# Fitting a minibinder to an NlpC/P60 domain

This site on a bacterial NlpC/P60 domain-containing protein posed a problem of mixed chemistry. Leucines, aromatic rings and a methionine lay among serines, lysines and loop backbone, and a 67-residue minibinder had to cover the greasy parts without stranding the polar ones. Every structure and binding effect here is a computed estimate, and none was measured.

Target: MNKNCVVKTLVANLYSEPSFKSELVTQALINENLKILETQDNWYKVKQWDNYISWIHKFYTSTKAEDLSNSWSNLDSKIKDVNSMISYANSFLGTPYLWGGKSALGFDCSGFVQTVFKMCGIYLSRDASEQIKNKNLVKIDYNDINSGDLIFFAKDNIIDHVSIYLGNGKIIHSSGSVKVENLEDNKDLYDKLYGVMSTKGLFNERIS

Starting binder: MKAKLKREGNRVTFYLEIGENRFKFSLKVDKEDADRLERMYETNKDLFKLFAATLLAQQVVKAIQSQ

Predicted structure:
Amino acid sequence: MNKNCVVKTLVANLYSEPSFKSELVTQALINENLKILETQDNWYKVKQWDNYISWIHKFYTSTKAEDLSNSWSNLDSKIKDVNSMISYANSFLGTPYLWGGKSALGFDCSGFVQTVFKMCGIYLSRDASEQIKNKNLVKIDYNDINSGDLIFFAKDNIIDHVSIYLGNGKIIHSSGSVKVENLEDNKDLYDKLYGVMSTKGLFNERIS
Amino acid sequence: MKAKLKREGNRVTFYLEIGENRFKFSLKVDKEDADRLERMYETNKDLFKLFAATLLAQQVVKAIQSQ
């Protein structure tokens, strides 16, 4: 049965189990529509727009349908281009790191990337380990990297970090906070470089 | 980035300028959430800007899904 709820708090935390003692795995924002998959006591198991499945407590929701009105006065055709994406990334500079975060209260590494690309109308998975598998990403050599490409990092072959390349050796990412740094000057991170993924295919998809 | 809020009862309108792009979108919220957004706008502009930017992403996704 396809039932929905909407988030009624400015930010709502979503958890791995129907318990506040479980891991915070992601977040949702006010008026976000969530597909209810299961109800357990005061918890909904929900599916978000990125197909991520987690649990939200009913206190943060309403089952009364309330649509966000389409009040978008200008859908700029430039919204889906690399320079705009980089501008969106820069708008979050200084936001603190939060494991499971994807809101103004904090981002984890993949939540930041997901949010920035979502502002371009580009859908990425919630976790970095799934983001790298996107069919429109193409693995390239580091020496062929361009602004807007993604760099993934791993420890013991487990992908645990992602960043956006800005050009001239610089990346922007959520690591302690959303910040810009020269990648090769961060030796610990640079030594964990797992793969470089061209995002050209993501920006060639049409939006209207 | 610049962000502004305009409130008309239970409707709040966000105006954002990010780079060369300008956006305008509205939410219908209850009184308590409108009060909270207005307080955020008045007392913590930096947090308000970040929140407005994350809501922009939600608006973009909704527009695409309706196509």
């Amino acid at each position: 049965m396809n039932k929905n709820c909407v988030v009624k708090t400015l930010v709502a935390n979503l958890y791995s189990e129907p318990s506040f003692k479980s891991e915070l795995v992601t977040q949702a924002l006010i008026n976000e529509n969530l597909k209810i998959l299961e109800t357990q006591d005061n918890w909904y198991k929900v599916k978000q727009w990125d197909n991520y499945i987690s649990w939200i407590h009913k206190f943060y929701t309403s089952t009364k349908a309330e649509d966000l009105s389409n009040s978008w006065s200008n859908l700029d055709s430039k919204i889906k281009d690399v320079n705009s994406m980089i501008s969106y990334a820069n708008s979050f500079l200084g936001t603190p790191y939060l494991w499971g975060g994807k809101s103004a209260l904090g981002f984890d590494c993949s939540g930041f990337v997901q949010t920035v690309f979502k502002m371009c109308g580009i859908y990425l998975s919630r976790d970095a380990s799934e983001q790298i598998k996107n069919k429109n990403l193409v693995k390239i050599d580091y020496n062929d990297i361009n602004s807007g490409d993604l760099i993934f990092f791993a420890k013991d072959n487990i992908i645990d970090h992602v960043s956006i390349y800005l050009g001239n050796g610089k990346i922007i990412h959520s690591s302690g906070s959303v910040k810009v740094e020269n990648l090769e000057d961060n030796k610990d991170l640079y030594d964990k470089l797992y793969g470089v993924m061209s995002t050209k295919g993501l920006f060639n998809e049409r939006i209207s | 980035m610049k962000a502004k809020l305009k409130r008309e009862g239970n409707r709040v309108t966000f105006y954002l300028e990010i780079g060369e792009n300008r956006f305008k979108f509205s939410l219908k919220v209850d009184k308590e959430d409108a009060d909270r957004l207005e307080r955020m706008y008045e007392t913590n502009k930096d947090l308000f800007k970040l929140f407005a930017a994350t809501l922009l992403a939600q608006q973009v996704v909704k527009a695409i899904q309706s196509q």

Each mutant was compared with the parent sequence, meaning the best design up to that point.

## The third strand and the two helices

With F23Y and L55R, the complex seemed far more loosely bound in the prediction, and no reliable pose emerged. Binder F23, in the third strand, had rested on target I79 and Y88, and binder L55, in the second helix, on target L29. Putting a hydroxyl or a charge into these oily contacts could have been costly, but the effects were not separated.

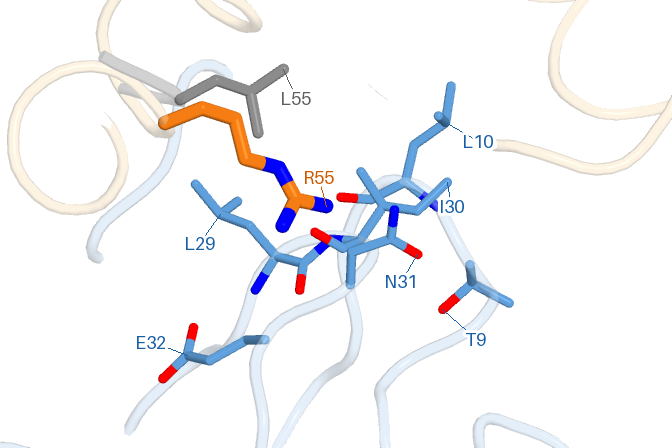
L55R laid onto the earlier pose near target L10, L29 and I30, with the old side chain gray, the new one orange and target residues blue. These views use one predicted model apiece and draw its polar contacts as dashes; the discussion ignores those that don't recur across predictions.

Against the parent sequence, R36K with S66R likely won on binding. Binder residue 36, in the first helix, only grazed target L10 before and after, and residue 66 had no lasting contact, so neither explained the gain directly. Elsewhere, binder V60 gained a backbone hydrogen bond to target K118, and binder K62 met target Y123. Both mutations were carried forward.

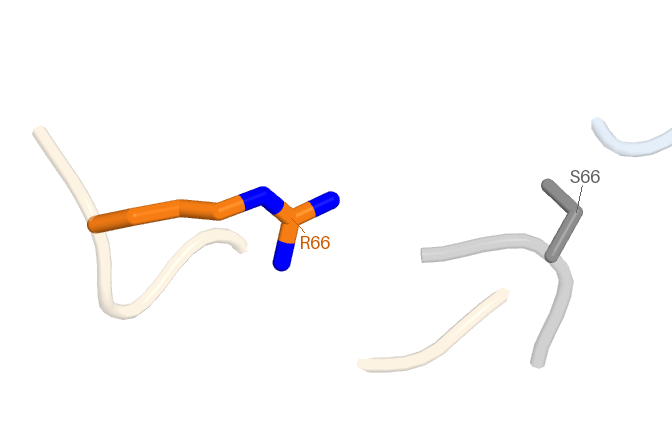
S66R, with the old binder laid onto the new pose and no target residue close enough to draw.

K28Q and A53W came next, and the predicted outcome was a steep decline, without a dependable pose. Binder K28 had made a backbone hydrogen bond to target N31, which glutamine could in principle also make. Binder A53, in the second helix, had sat against target F92, where tryptophan may have been too bulky.

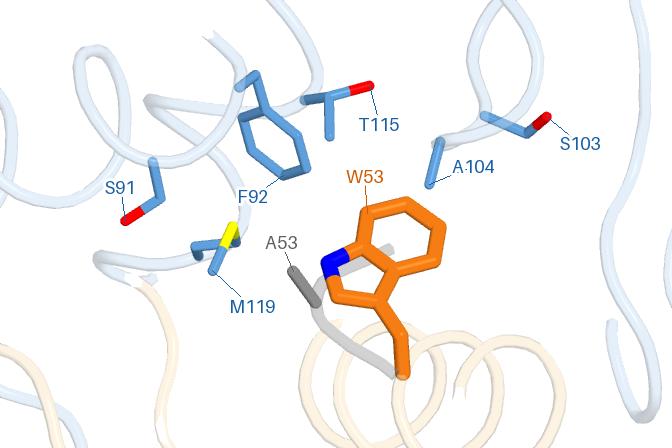
A53W among target S91, F92, A104 and M119.

Mutant L47I behaved as a badly compromised binder in the model. Leucine had brushed target A104, whereas isoleucine made no lasting contact, and the binder also lost backbone hydrogen bonds to target N31 and K118. Isoleucine branches close to the backbone, which may have unsettled the second helix.

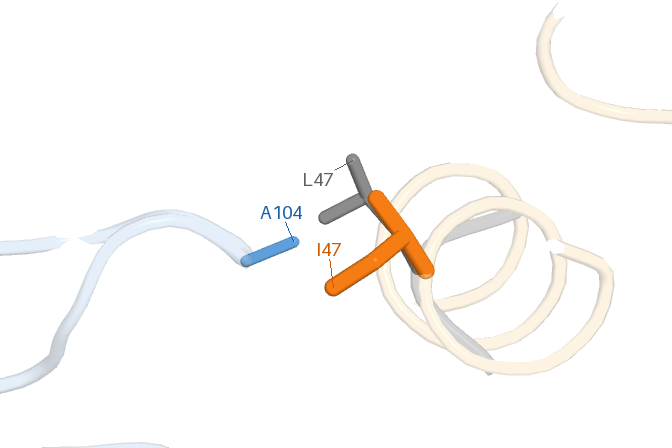
L47I beside target A104.

With L37F and L50F, the binder likely ranked far below the parent sequence. It adopted a different pose: binder residue 37 left target L10 and merely skimmed Y88, while residue 50 moved from target F92 and A104 to L29, W72, K118 and M119. One or both rings apparently did not fit the original arrangement.

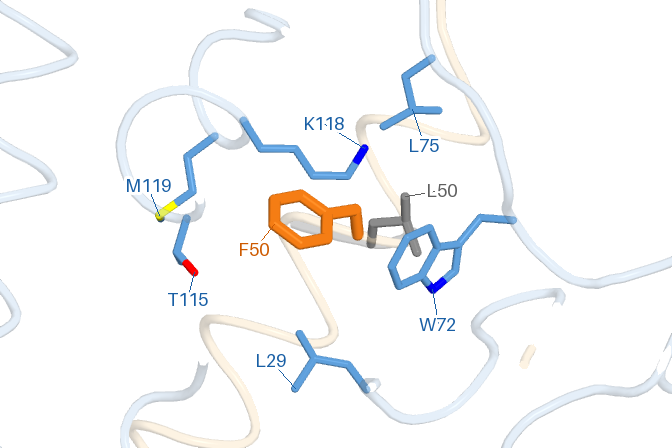
L50F near target L29, W72, K118 and M119, with the old binder laid onto the new pose.

Given L37A, predicted binding dropped sharply, and the pose became uncertain. Binder L37 had packed against target L10, and a lone methyl group presumably could not replace that leucine-to-leucine contact.

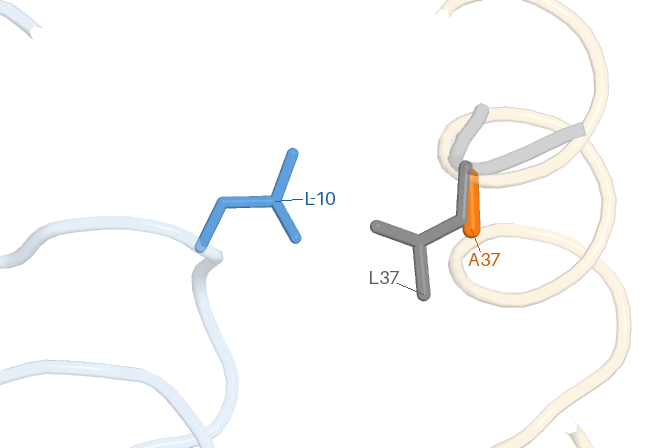
L37A beside target L10.

## The second helix, from target A104 to M119

With A57W and Q67D, the modelled complex seemed much looser and had no trustworthy pose. Binder A57 had nestled against target K118 and made a backbone hydrogen bond to it, while the terminal Q67 had no stable contact. Crowding by tryptophan was the more obvious suspect, though the added charge was not tested alone.

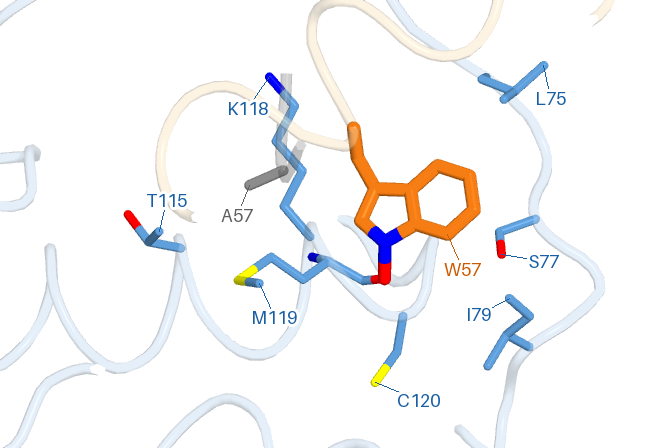
A57W near target T115, K118 and M119.

A53M likely lost on binding by a wide margin. Where alanine had touched target F92, methionine also reached Y88, S91 and M119. But the pose shifted, and the binder gave up its M1 contact with target S91, its I18 contact with target S87 and its hydrogen bond to target N31. The longer side chain seemed to buy local contact at the expense of the overall fit.

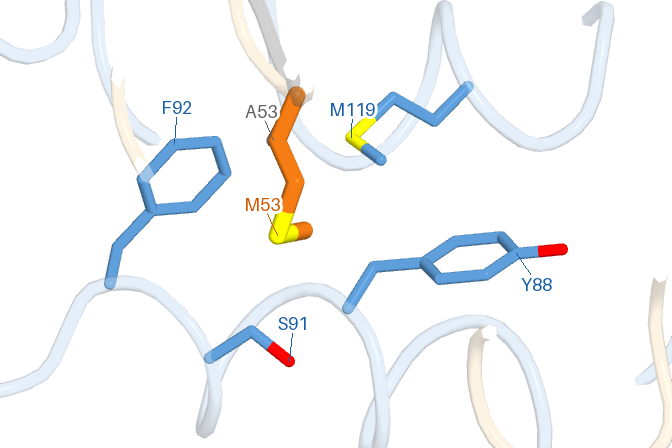
A53M among target Y88, S91, F92 and M119.

For A57V, the computed outcome was a large decline. No convincing pose remained in place of alanine's close fit against target K118. Even a modest, branched enlargement appeared to be too much here.

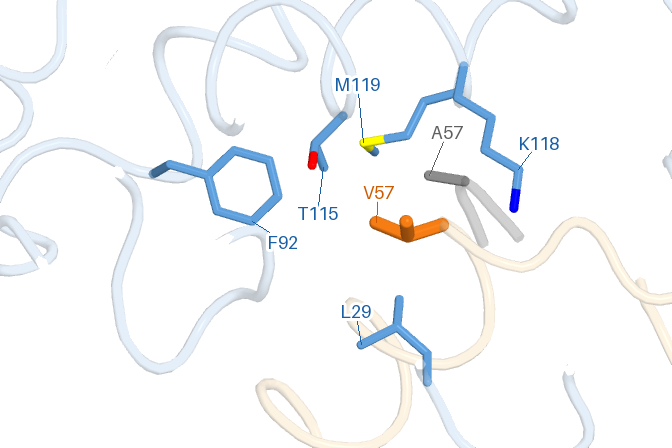
A57V near target T115, K118 and M119.

Mutant L27E with A57S was modelled as a much weaker binder. In the binder's third strand, residue 27 traded packing on target W72 for a hydrogen bond to N31. Serine 57 still touched target K118 but lost the backbone hydrogen bond, and binder T54 left target F92 and F107. Either polar replacement could have been responsible.

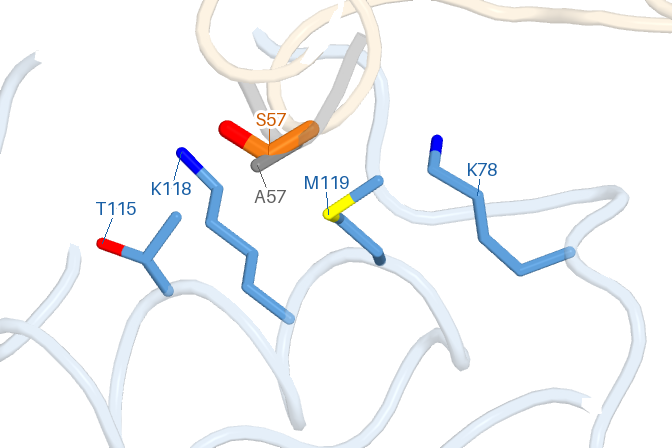
A57S near target T115, K118 and M119.

With L47F and L50K, the binder likely ranked above the parent sequence. Binder F47 packed on target A104 and L105, where leucine had barely reached A104. Binder K50 gave up A104 but stayed on target F92 and added a hydrogen bond to the backbone of L93. Lysine suits such a boundary, since its carbon chain can lie on a ring while its amine reaches a carbonyl.

The pose shifted, bringing binder F51 onto target V11 and letting binder T54 hydrogen-bond to the target A104 backbone, while the bond to target N31 was lost. Both mutations joined the parent sequence.

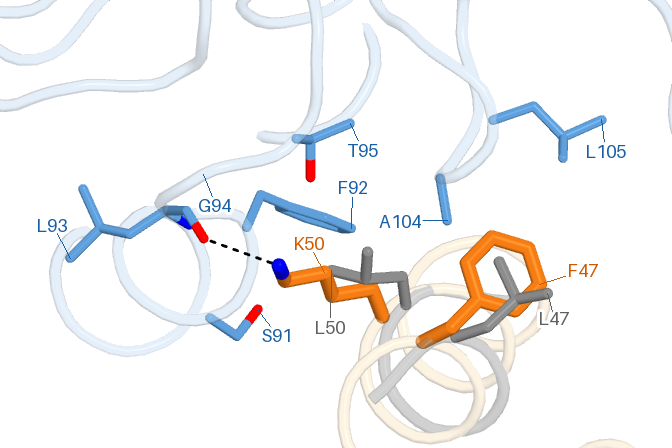
L47F and L50K near target F92, L93, A104 and L105.

## The second strand, against target S87 and Y88

Given I18T and R66S, predicted binding fell. Binder I18 had packed on target S87 and Y88; threonine kept Y88 and hydrogen-bonded to S87. Residue 66 again had no lasting contact. The new bond may not have repaid the lost hydrophobic surface, though undoing S66R could also have mattered.

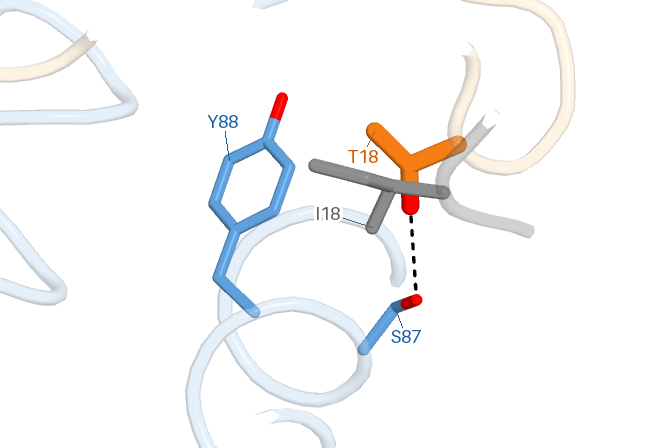
I18T beside target S87 and Y88.

With I18N and A53F, the predicted complex seemed more loosely bound. Like threonine, asparagine hydrogen-bonded to target S87 and stayed on Y88. Binder F53 packed on target Y88 and M119 but lost alanine's F92 contact and its backbone hydrogen bond to Y88. The binder's N21 bond to target S84 also disappeared. The cost could not be assigned to either mutation alone.

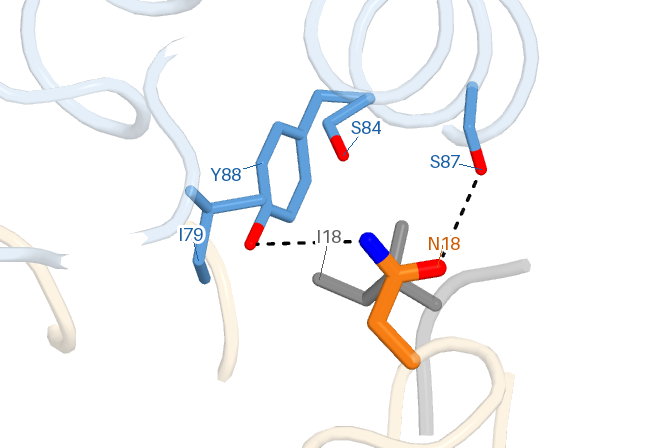
I18N near target S84, S87 and Y88.

## Along the second helix and its flanks

V60A likely beat the parent sequence on binding. Binder V60 had pressed on target M119, whereas alanine only brushed L75, K118, M119 and G121. Meanwhile, binder I64 settled onto target K118 and I122, and binder K28 regained its backbone hydrogen bond to target N31. Trimming the side chain plausibly let the helix seat better, and A60 was kept.

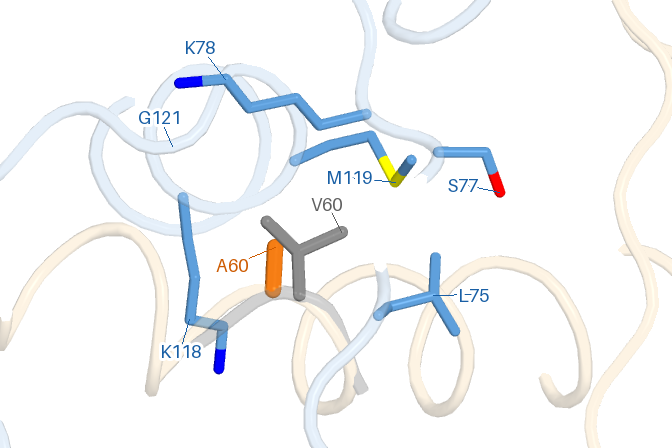
V60A near target L75, K118, M119 and G121.

After K28H and V61Q, the expected outcome for binding was a decline. Binder H28 kept lysine's contact with target N70 but lost the backbone bond to N31. Binder Q61 touched target W49 and K118 as valine had, though a polar amide may have suited that tryptophan less well. Binder F23 also moved from target I79 and M119 to Y88.

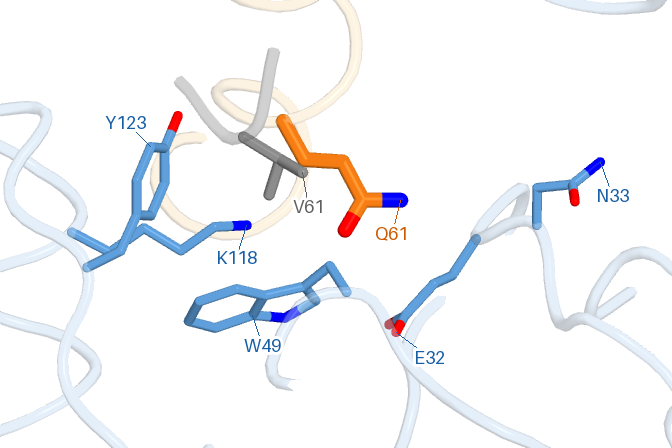
V61Q near target E32, W49, K118 and Y123.

Mutant A63W behaved as a weaker binder in the prediction. Alanine had lightly touched target N74 and K78, and tryptophan packed on target W72 and I79 instead. The pose shifted, breaking backbone hydrogen bonds to target N31 and Y88, which perhaps outweighed the new packing.

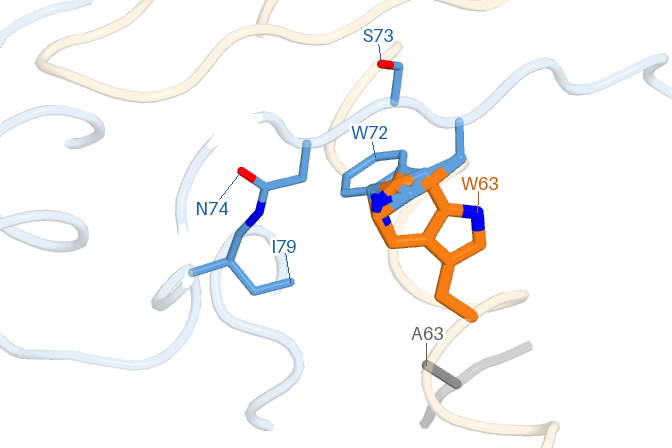
A63W near target W72, S73, N74 and I79, with the old binder laid onto the new pose.

With K50L, the binder likely ranked far below the parent sequence. Leucine kept target F92 and recovered A104, but could not hydrogen-bond to the L93 backbone, and the pose shifted. This reversal showed that lysine itself mattered to the prediction, at least alongside binder F47 and A60.

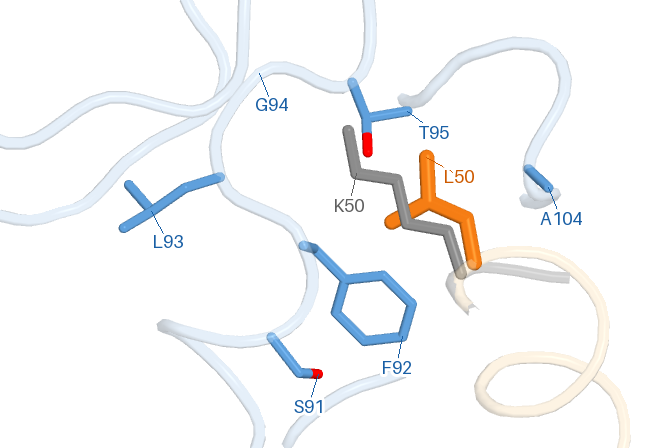
K50L near target F92, L93 and A104.

Given A57M, computed binding dropped steeply. Methionine kept alanine's contacts with target K118 and M119 and added T115 and a backbone bond to K118. However, binder F23 left target S77 and M119, and the bond to target N31 broke. As with valine, extra bulk here seemed to disturb the wider fit.

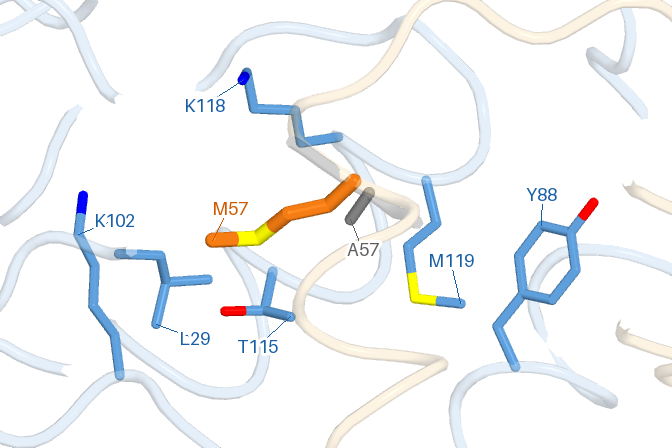
A57M near target Y88, T115, K118 and M119.

## What the target wants

The best design carried R36K, L47F, L50K, V60A and S66R. It was predicted to bind far better than the starting binder, with a confidently modelled interface.

Final binder: MKAKLKREGNRVTFYLEIGENRFKFSLKVDKEDADKLERMYETNKDFFKKFAATLLAQQAVKAIQRQ

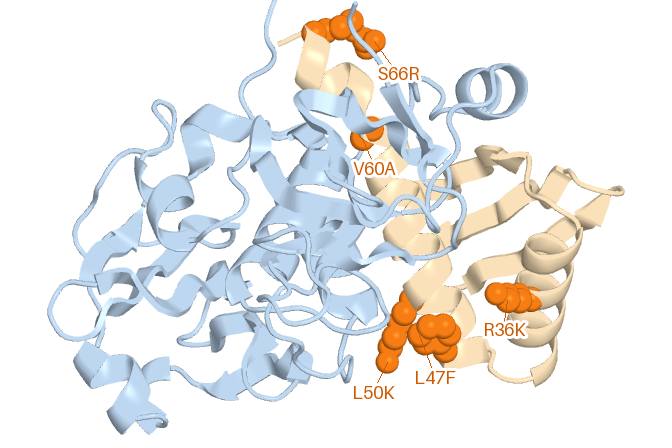
The final complex, with the target pale blue, the binder pale orange and side chains that differ from the start as orange spheres.

The predictions favored a binder anchored by its second helix, with F47 on target A104 and L105, and K50 lying on target F92 while bonding to the L93 backbone. They favored leucine at binder position 37 against target L10, and alanine at 53, 57 and 60, where the helix ran close to target F92, K118 and M119. Binder I18, F23, L55 and V61 supplied further hydrophobic contacts, although polar replacements there were tested only alongside other mutations. The K36 and R66 pair also helped, for reasons that remained unclear.

The predictions disfavored enlarging binder positions 53, 57 or 63, putting isoleucine at 47, shrinking 37 and removing the lysine at 50. Above all, they favored side chains that let the whole binder sit well over those that added local contact and pulled the rest out of place.